Our target was a JAB domain-containing protein from Pseudomonadota. The site ran from a helix, across an exposed strand edge, to neighbouring loops, and the binder was a 70-residue minibinder.

The target sequence: MASPLTRLLGWLFGPPPRLRCRRSIWADGVRQLERRTRGGRQESGAYLLGTELPDGGRRILEFVYYDDIDPRALETGEVTIRQTALPRLWEHCRMRGYGVVADVHVHPGSCRQSPSDMASPVMPRAGHIAMILPDFATGAPEPGAIGIYEFLGGGRWADHSAAGRRFVKLEDGA

The starting binder: MTKEEFVEKFKIENGISEEQATNAYYGAKYVWSGAGSDSDLSDEELEEIAKDFLDQFLKNGNEWKKRRDR

In silico complex, binder last:
Amino acid sequence: MASPLTRLLGWLFGPPPRLRCRRSIWADGVRQLERRTRGGRQESGAYLLGTELPDGGRRILEFVYYDDIDPRALETGEVTIRQTALPRLWEHCRMRGYGVVADVHVHPGSCRQSPSDMASPVMPRAGHIAMILPDFATGAPEPGAIGIYEFLGGGRWADHSAAGRRFVKLEDGA
Amino acid sequence: MTKEEFVEKFKIENGISEEQATNAYYGAKYVWSGAGSDSDLSDEELEEIAKDFLDQFLKNGNEWKKRRDR
Repeated sequence: MASPLTRLLGWLFGPPPRLRCRRSIWADGVRQLERRTRGGRQESGAYLLGTELPDGGRRILEFVYYDDIDPRALETGEVTIRQTALPRLWEHCRMRGYGVVADVHVHPGSCRQSPSDMASPVMPRAGHIAMILPDFATGAPEPGAIGIYEFLGGGRWADHSAAGRRFVKLEDGA
Repeated sequence: MTKEEFVEKFKIENGISEEQATNAYYGAKYVWSGAGSDSDLSDEELEEIAKDFLDQFLKNGNEWKKRRDR
């Protein structure tokens, strides 16, 4: 629960960003997601790894692409990760001291969450953040121009896309 | 409980392979517990998270899948 001080600061300044990411990390990650669409032949995606911050927000420190975890992940009209590929992910998390703090994938067109997206959360835990990049990630999209969704449990989601940069803050200085 | 104890218990209780139970354990501990790193989850929390993950994989034939809309 938020402390009285946290509630006062939230009232005066708005809530702190739920996610933070250095602009350089975001830009490199989005460029890789675009490349991995292979010119629009497939939808790419990534786990976003990082750490929890003292204010309850999360810092994105690394993109880990689905097709690096499972080389066949993008071969169908779906993103598929086999159970036998999972050790690559959790070993990486363990070695880095990271957890999965969000996910991102691309759409051919709009960044609206589809019924299929809603039914298949990457992390079926309340509070998980899923982001969607439009237009196969062309044009180096940033928060404000992307879909941002929070899983609430039970197949329910909140749409945070309009909050943009206030929800996912890109930080300068690396 | 230890990882070995968790995996053995979880494997028997859910009628699954050691590989599945091991992935559920490490997945819950390092991946699906949140902004983890070395999360201090209780045994009950760890089992709850591991079970949720396992159920998703069992429903999808030991794969996590994200389907495109039609």

At the outset, the binder's second helix lay against the target's Q83, L86 and W90. Its third helix reached target P121 and R125, and its strand paired with target V79 and I81. All the structures were modelled, so please take every effect on binding as a prediction.

We began in the binder's second helix. Under Y30W, the interface was predicted to become far weaker. The tyrosine had rested against target R94, and with tryptophan there was no reliable pose to inspect. Perhaps the larger ring was hard to accommodate.

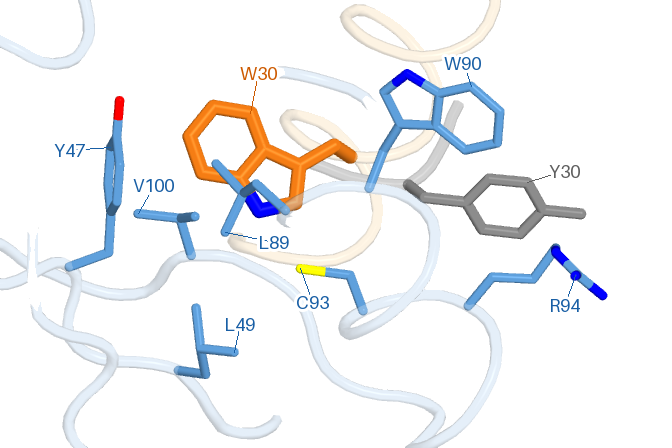
Y30W laid onto the earlier pose near target W90, C93 and R94, with the old side chain gray, the new one orange and target residues blue. The close-ups each come from a single predicted structure, whose polar contacts are dashed; the text follows the consensus of the predictions, so the two can differ.

After R67K, in the binder's tail, predicted affinity stayed about level with the running best. Lysine gave up arginine's contact with target E78 but kept the backbone hydrogen bond to target S116. It also kept the positive charge, which may explain the tolerance. The change was not adopted.

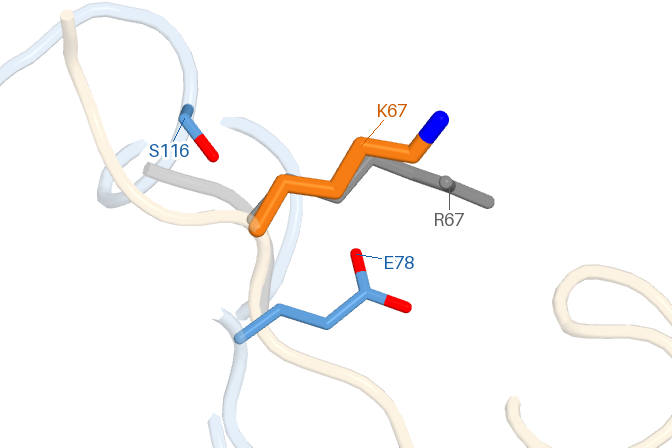
R67K with target E78 and S116.

Consider N23M, back in the second helix. Predicted affinity was lowered sharply. The asparagine had hydrogen-bonded to target W90 and the backbone of Q83, while touching L86 and P87. Methionine has no amide to make those bonds, and this variant could not be placed with confidence.

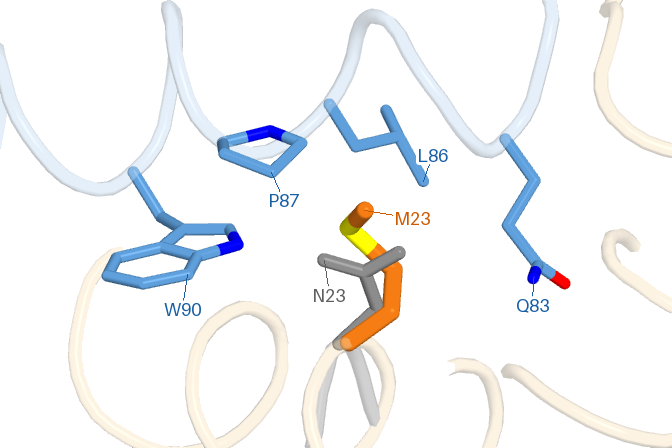
N23M laid onto the earlier pose, with target Q83, L86, P87 and W90.

It seemed that N23Y left predicted affinity lower. Tyrosine lay against target Q83 and L86, but the asparagine's hydrogen bonds were gone. Taken with methionine, this suggested that a compact polar group suited the spot better than extra bulk.

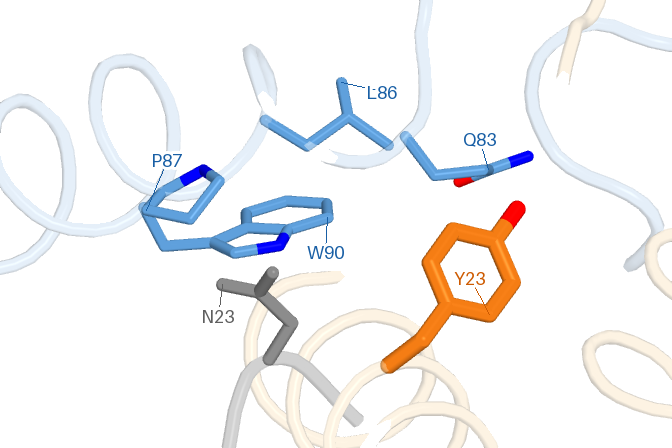
N23Y with target Q83, L86, P87 and W90.

The predicted effect of G27R+R68L was reduced engagement of the target. In the second helix, R27 leaned on target W90, which glycine had only grazed. In the tail, leucine touched target E43 and G77 through V79, but lost arginine's salt bridge to E43 and hydrogen bond to the G77 backbone. Those losses were a plausible cost, though the pose also moved and neither change was tested alone.

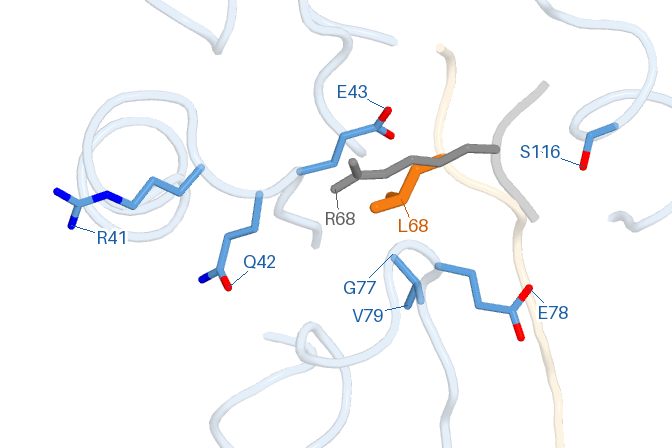
R68L with target E43, G77, E78 and V79.

Under G36N+N62H, both in binder loops, the modelled interface became weaker. Position 36 hardly met the target either way. N62, however, had made a backbone hydrogen bond with target Q83, and histidine merely brushed target T80 and I81. The binder shifted, and its W64 lost backbone pairing with target I81. A disturbed strand edge may have been the trouble.

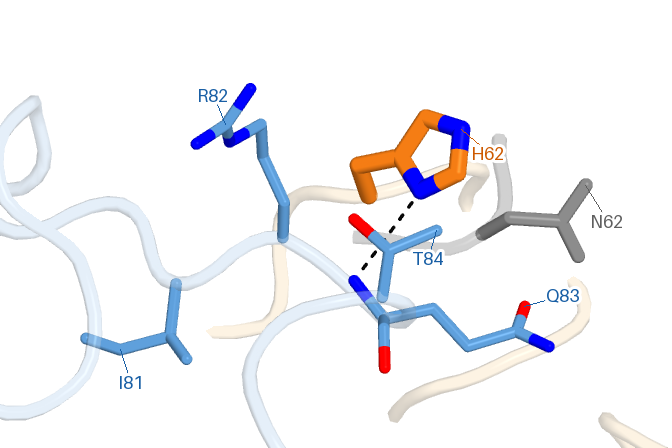
N62H with target I81, R82, Q83 and T84.

After E63S, in the binder's strand, we saw a predicted gain in affinity. Glutamate had touched target T80 and R82, whereas serine touched only T80. The pose shifted: binder Y30 gained a backbone hydrogen bond with target V100, and binder W32 reached target R58, although binder K66 lost its salt bridge to target D117. The benefit may have come from this repositioning, since the local contacts did not explain it. This became the running best.

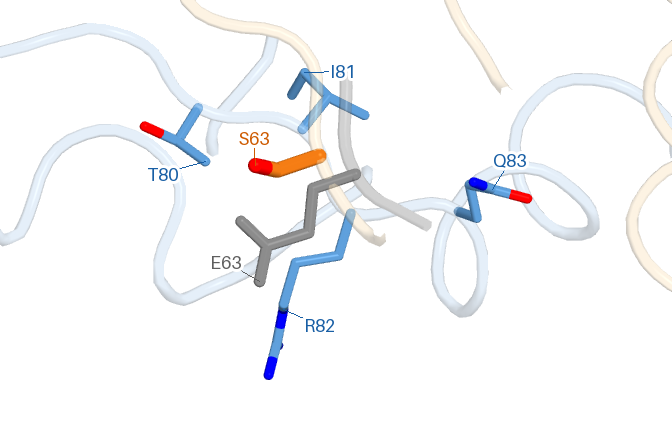
E63S with target T80, I81, R82 and Q83.

Now consider F57L+W64I. Relative to the running best, predicted affinity was raised. In the third helix, leucine only skimmed target L86, where phenylalanine had packed. In the strand, isoleucine gave up tryptophan's contact with target Y66, kept target V122 and restored backbone pairing with target I81. Binder F53 also settled against target L86. Isoleucine favors strands, and smaller side chains may have let the surfaces fit together, but we could not divide the credit. Both changes were carried forward.

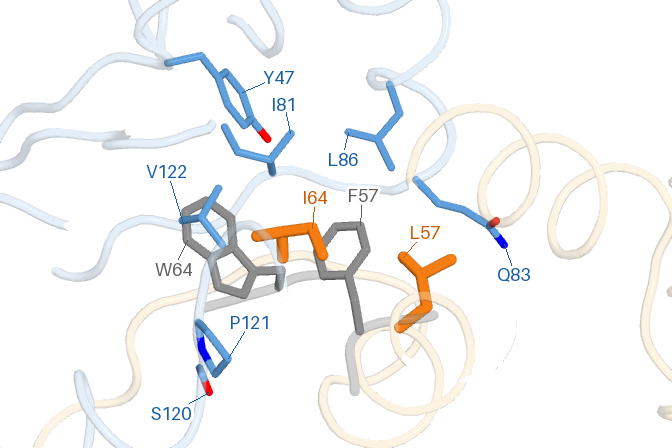
F57L+W64I with target I81, Q83, L86 and V122.

It appeared that G27A+S33K left predicted affinity higher. Alanine, which generally steadies a helix, put a methyl group against target W90, where glycine had offered little. In the following loop, lysine, like serine before it, scarcely touched target E52. Yet binder G34 and A35 gained backbone hydrogen bonds to that residue, and A35 met target T51. Helix packing, loop placement or both could have helped, and the pair entered the running best.

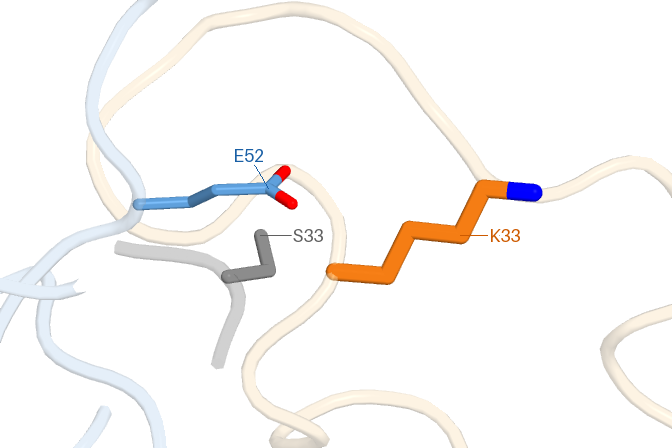
S33K beside target E52, with the old binder laid onto the new pose.

With A35T+L57F, predicted engagement was greatly reduced. Alanine had touched target T51 and paired with the E52 backbone, while threonine held no lasting contact. Phenylalanine added target L86 to leucine's contact with Q83, but binder D52 lost target P124 and its salt bridge to R125. The branched threonine may have dislodged the loop, or the returning ring may have displaced the third helix.

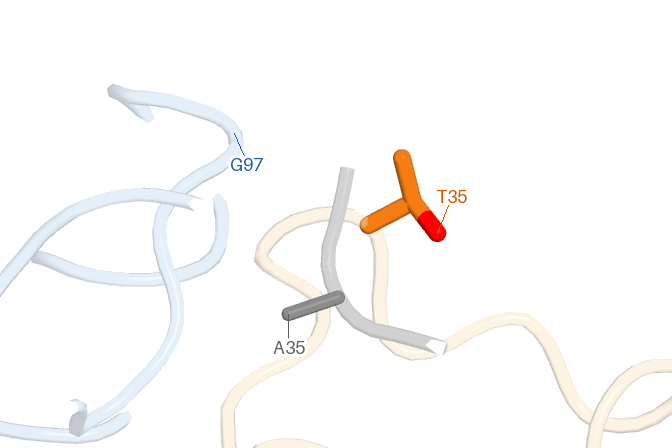
A35T near target G97, with the old binder laid onto the new pose.

Under K33S+R67L, the interface was expected to become weaker. Serine, back at position 33, gained a backbone hydrogen bond to target R58 and touched G127, but neighbouring binder W32 lost target R58, R125 and A126. In the tail, R67 had by then formed a salt bridge with target E78, which leucine could not make; it touched target S120 instead. Either the rearranged loop or the missing charge could have been responsible.

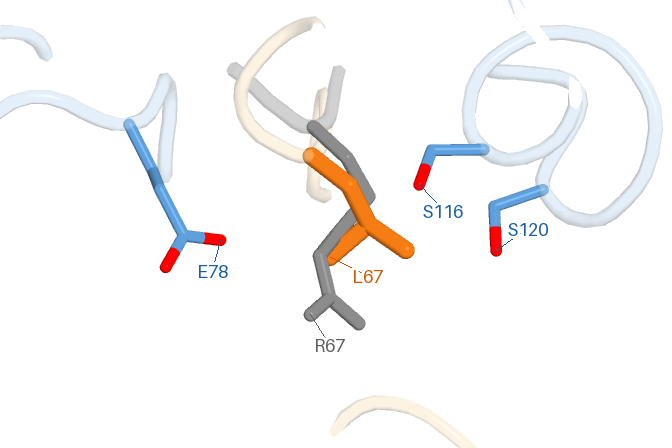
R67L with target E78, S116 and S120.

After Y30W, this time on the updated binder, we saw a large predicted loss in affinity. Tryptophan kept tyrosine's contacts with target W90, C93 and R94, and the backbone bond with V100. Further along, binder G34 and A35 let go of target E52, although binder W32 and K33 took it up. With both attempts in view, the bigger ring probably fitted poorly, here perhaps by disturbing the adjacent loop.

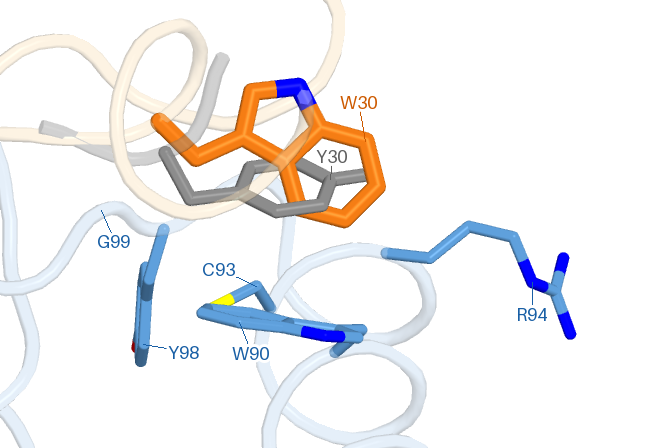
Y30W with target W90, C93, R94, Y98 and G99.

Take K33L+A35S, both in that loop. Modelled affinity was lowered. Leucine, like lysine, made only glancing contact, while serine lost alanine's hold on target T51 and E52. Binder G34 lost its bond to E52 too. Both serine and threonine at position 35 had now come with a detached loop, hinting that alanine fitted best, though each had a companion change.

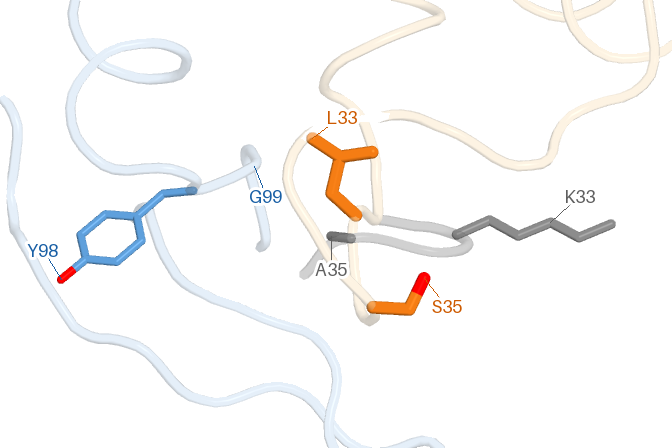
K33L+A35S near target Y98 and G99, with the old binder laid onto the new pose.

It seemed that Q56F+N62Y left predicted affinity far lower. In the third helix, phenylalanine still lay on target P121 and P124 and added S120, but could not reproduce glutamine's hydrogen bond to the target A119 backbone. Tyrosine kept the backbone pairing with target Q83 but lost asparagine's additional hydrogen bond to it. Trading amides for rings probably left polar partners unsatisfied, and the distant G34 and A35 loop of the binder loosened as well.

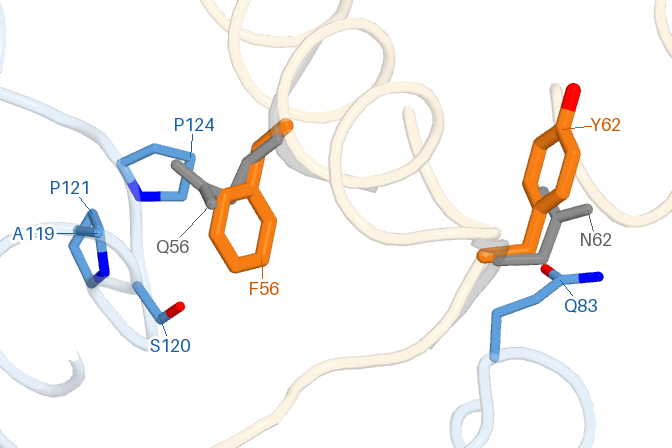
Q56F+N62Y with target Q83, A119, S120, P121 and P124.

For G36S+L57T, the computed effect was reduced engagement. Glycine had brushed target T51 and G97, while serine made no persistent contact, and binder G34 and A35 lost their bonds to target E52. In the third helix, threonine hardly reached target Q83, which leucine had packed against. Glycine permits backbone shapes that other residues resist, so the loop may have needed it, but the smaller, polar threonine could also have hurt.

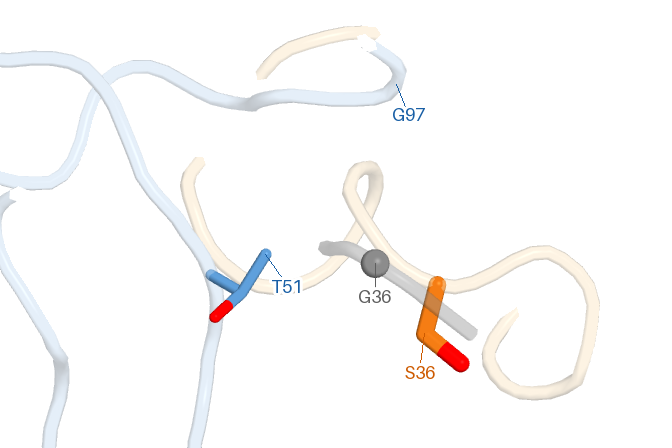
G36S with target T51 and G97.

Under R67K+D69S, both in the tail, the interface was predicted to be about as strong as before. Lysine preserved the salt bridge to target E78 and the contact with S116. Serine lost aspartate's hydrogen bonds to target H107 and S114, but also removed a negative charge near target D117. Those effects may have cancelled, and the running best stayed as it was.

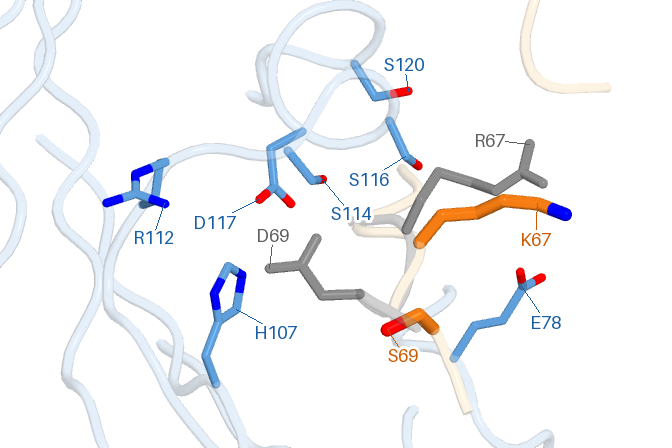
R67K+D69S with target E78, H107, S114, S116 and D117.

The best design overall therefore carried G27A+S33K+F57L+E63S+W64I. It was predicted to bind far better than the start, with a confidently modelled interface.

Its sequence: MTKEEFVEKFKIENGISEEQATNAYYAAKYVWKGAGSDSDLSDEELEEIAKDFLDQLLKNGNSIKKRRDR

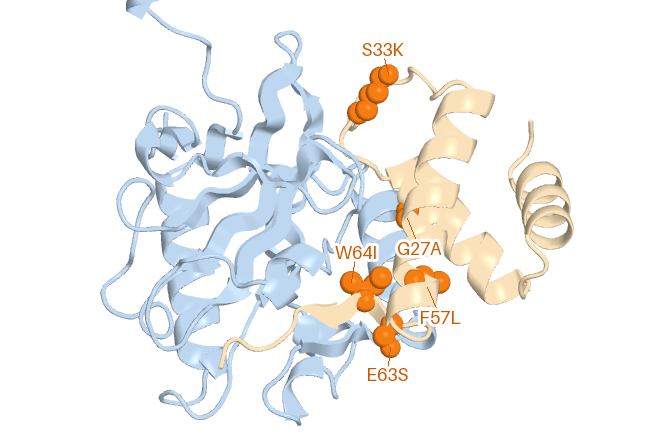
The whole final complex, with the target pale blue, the binder pale orange and side chains that differ from the start as orange spheres.

So what did this target want? Along its helix, the predictions favored asparagine at binder position 23, bonding to target Q83 and W90, and tyrosine at 30, against target W90, C93 and R94. Alanine at 27 and lysine at 33 were favored as a pair. In the binder's loop, W32 spread across target M123 and R125 through H128, while the small G34 and A35 offered their backbones to target E52, with glycine retained at 36.

In the third helix, the favored design set acidic E48 and D52 against target R125 and F53 against target L86, though these were never varied, and had Q56 bonding to target A119. At the strand edge, the predictions favored serine at 63, isoleucine at 64 together with leucine at 57, and backbone pairing from binder N62, I64 and K66 to target Q83, I81 and V79. The tail suited positive charges at 67 and 68, facing target E78 and E43, with lysine serving about as well as arginine at 67.

The predictions argued most directly against tryptophan at binder position 30 and methionine or tyrosine at 23. With less certainty, since these changes came in pairs, they also disfavored rings at 56 and 62, larger residues at 35 and 36, and leucine in place of the tail's arginines.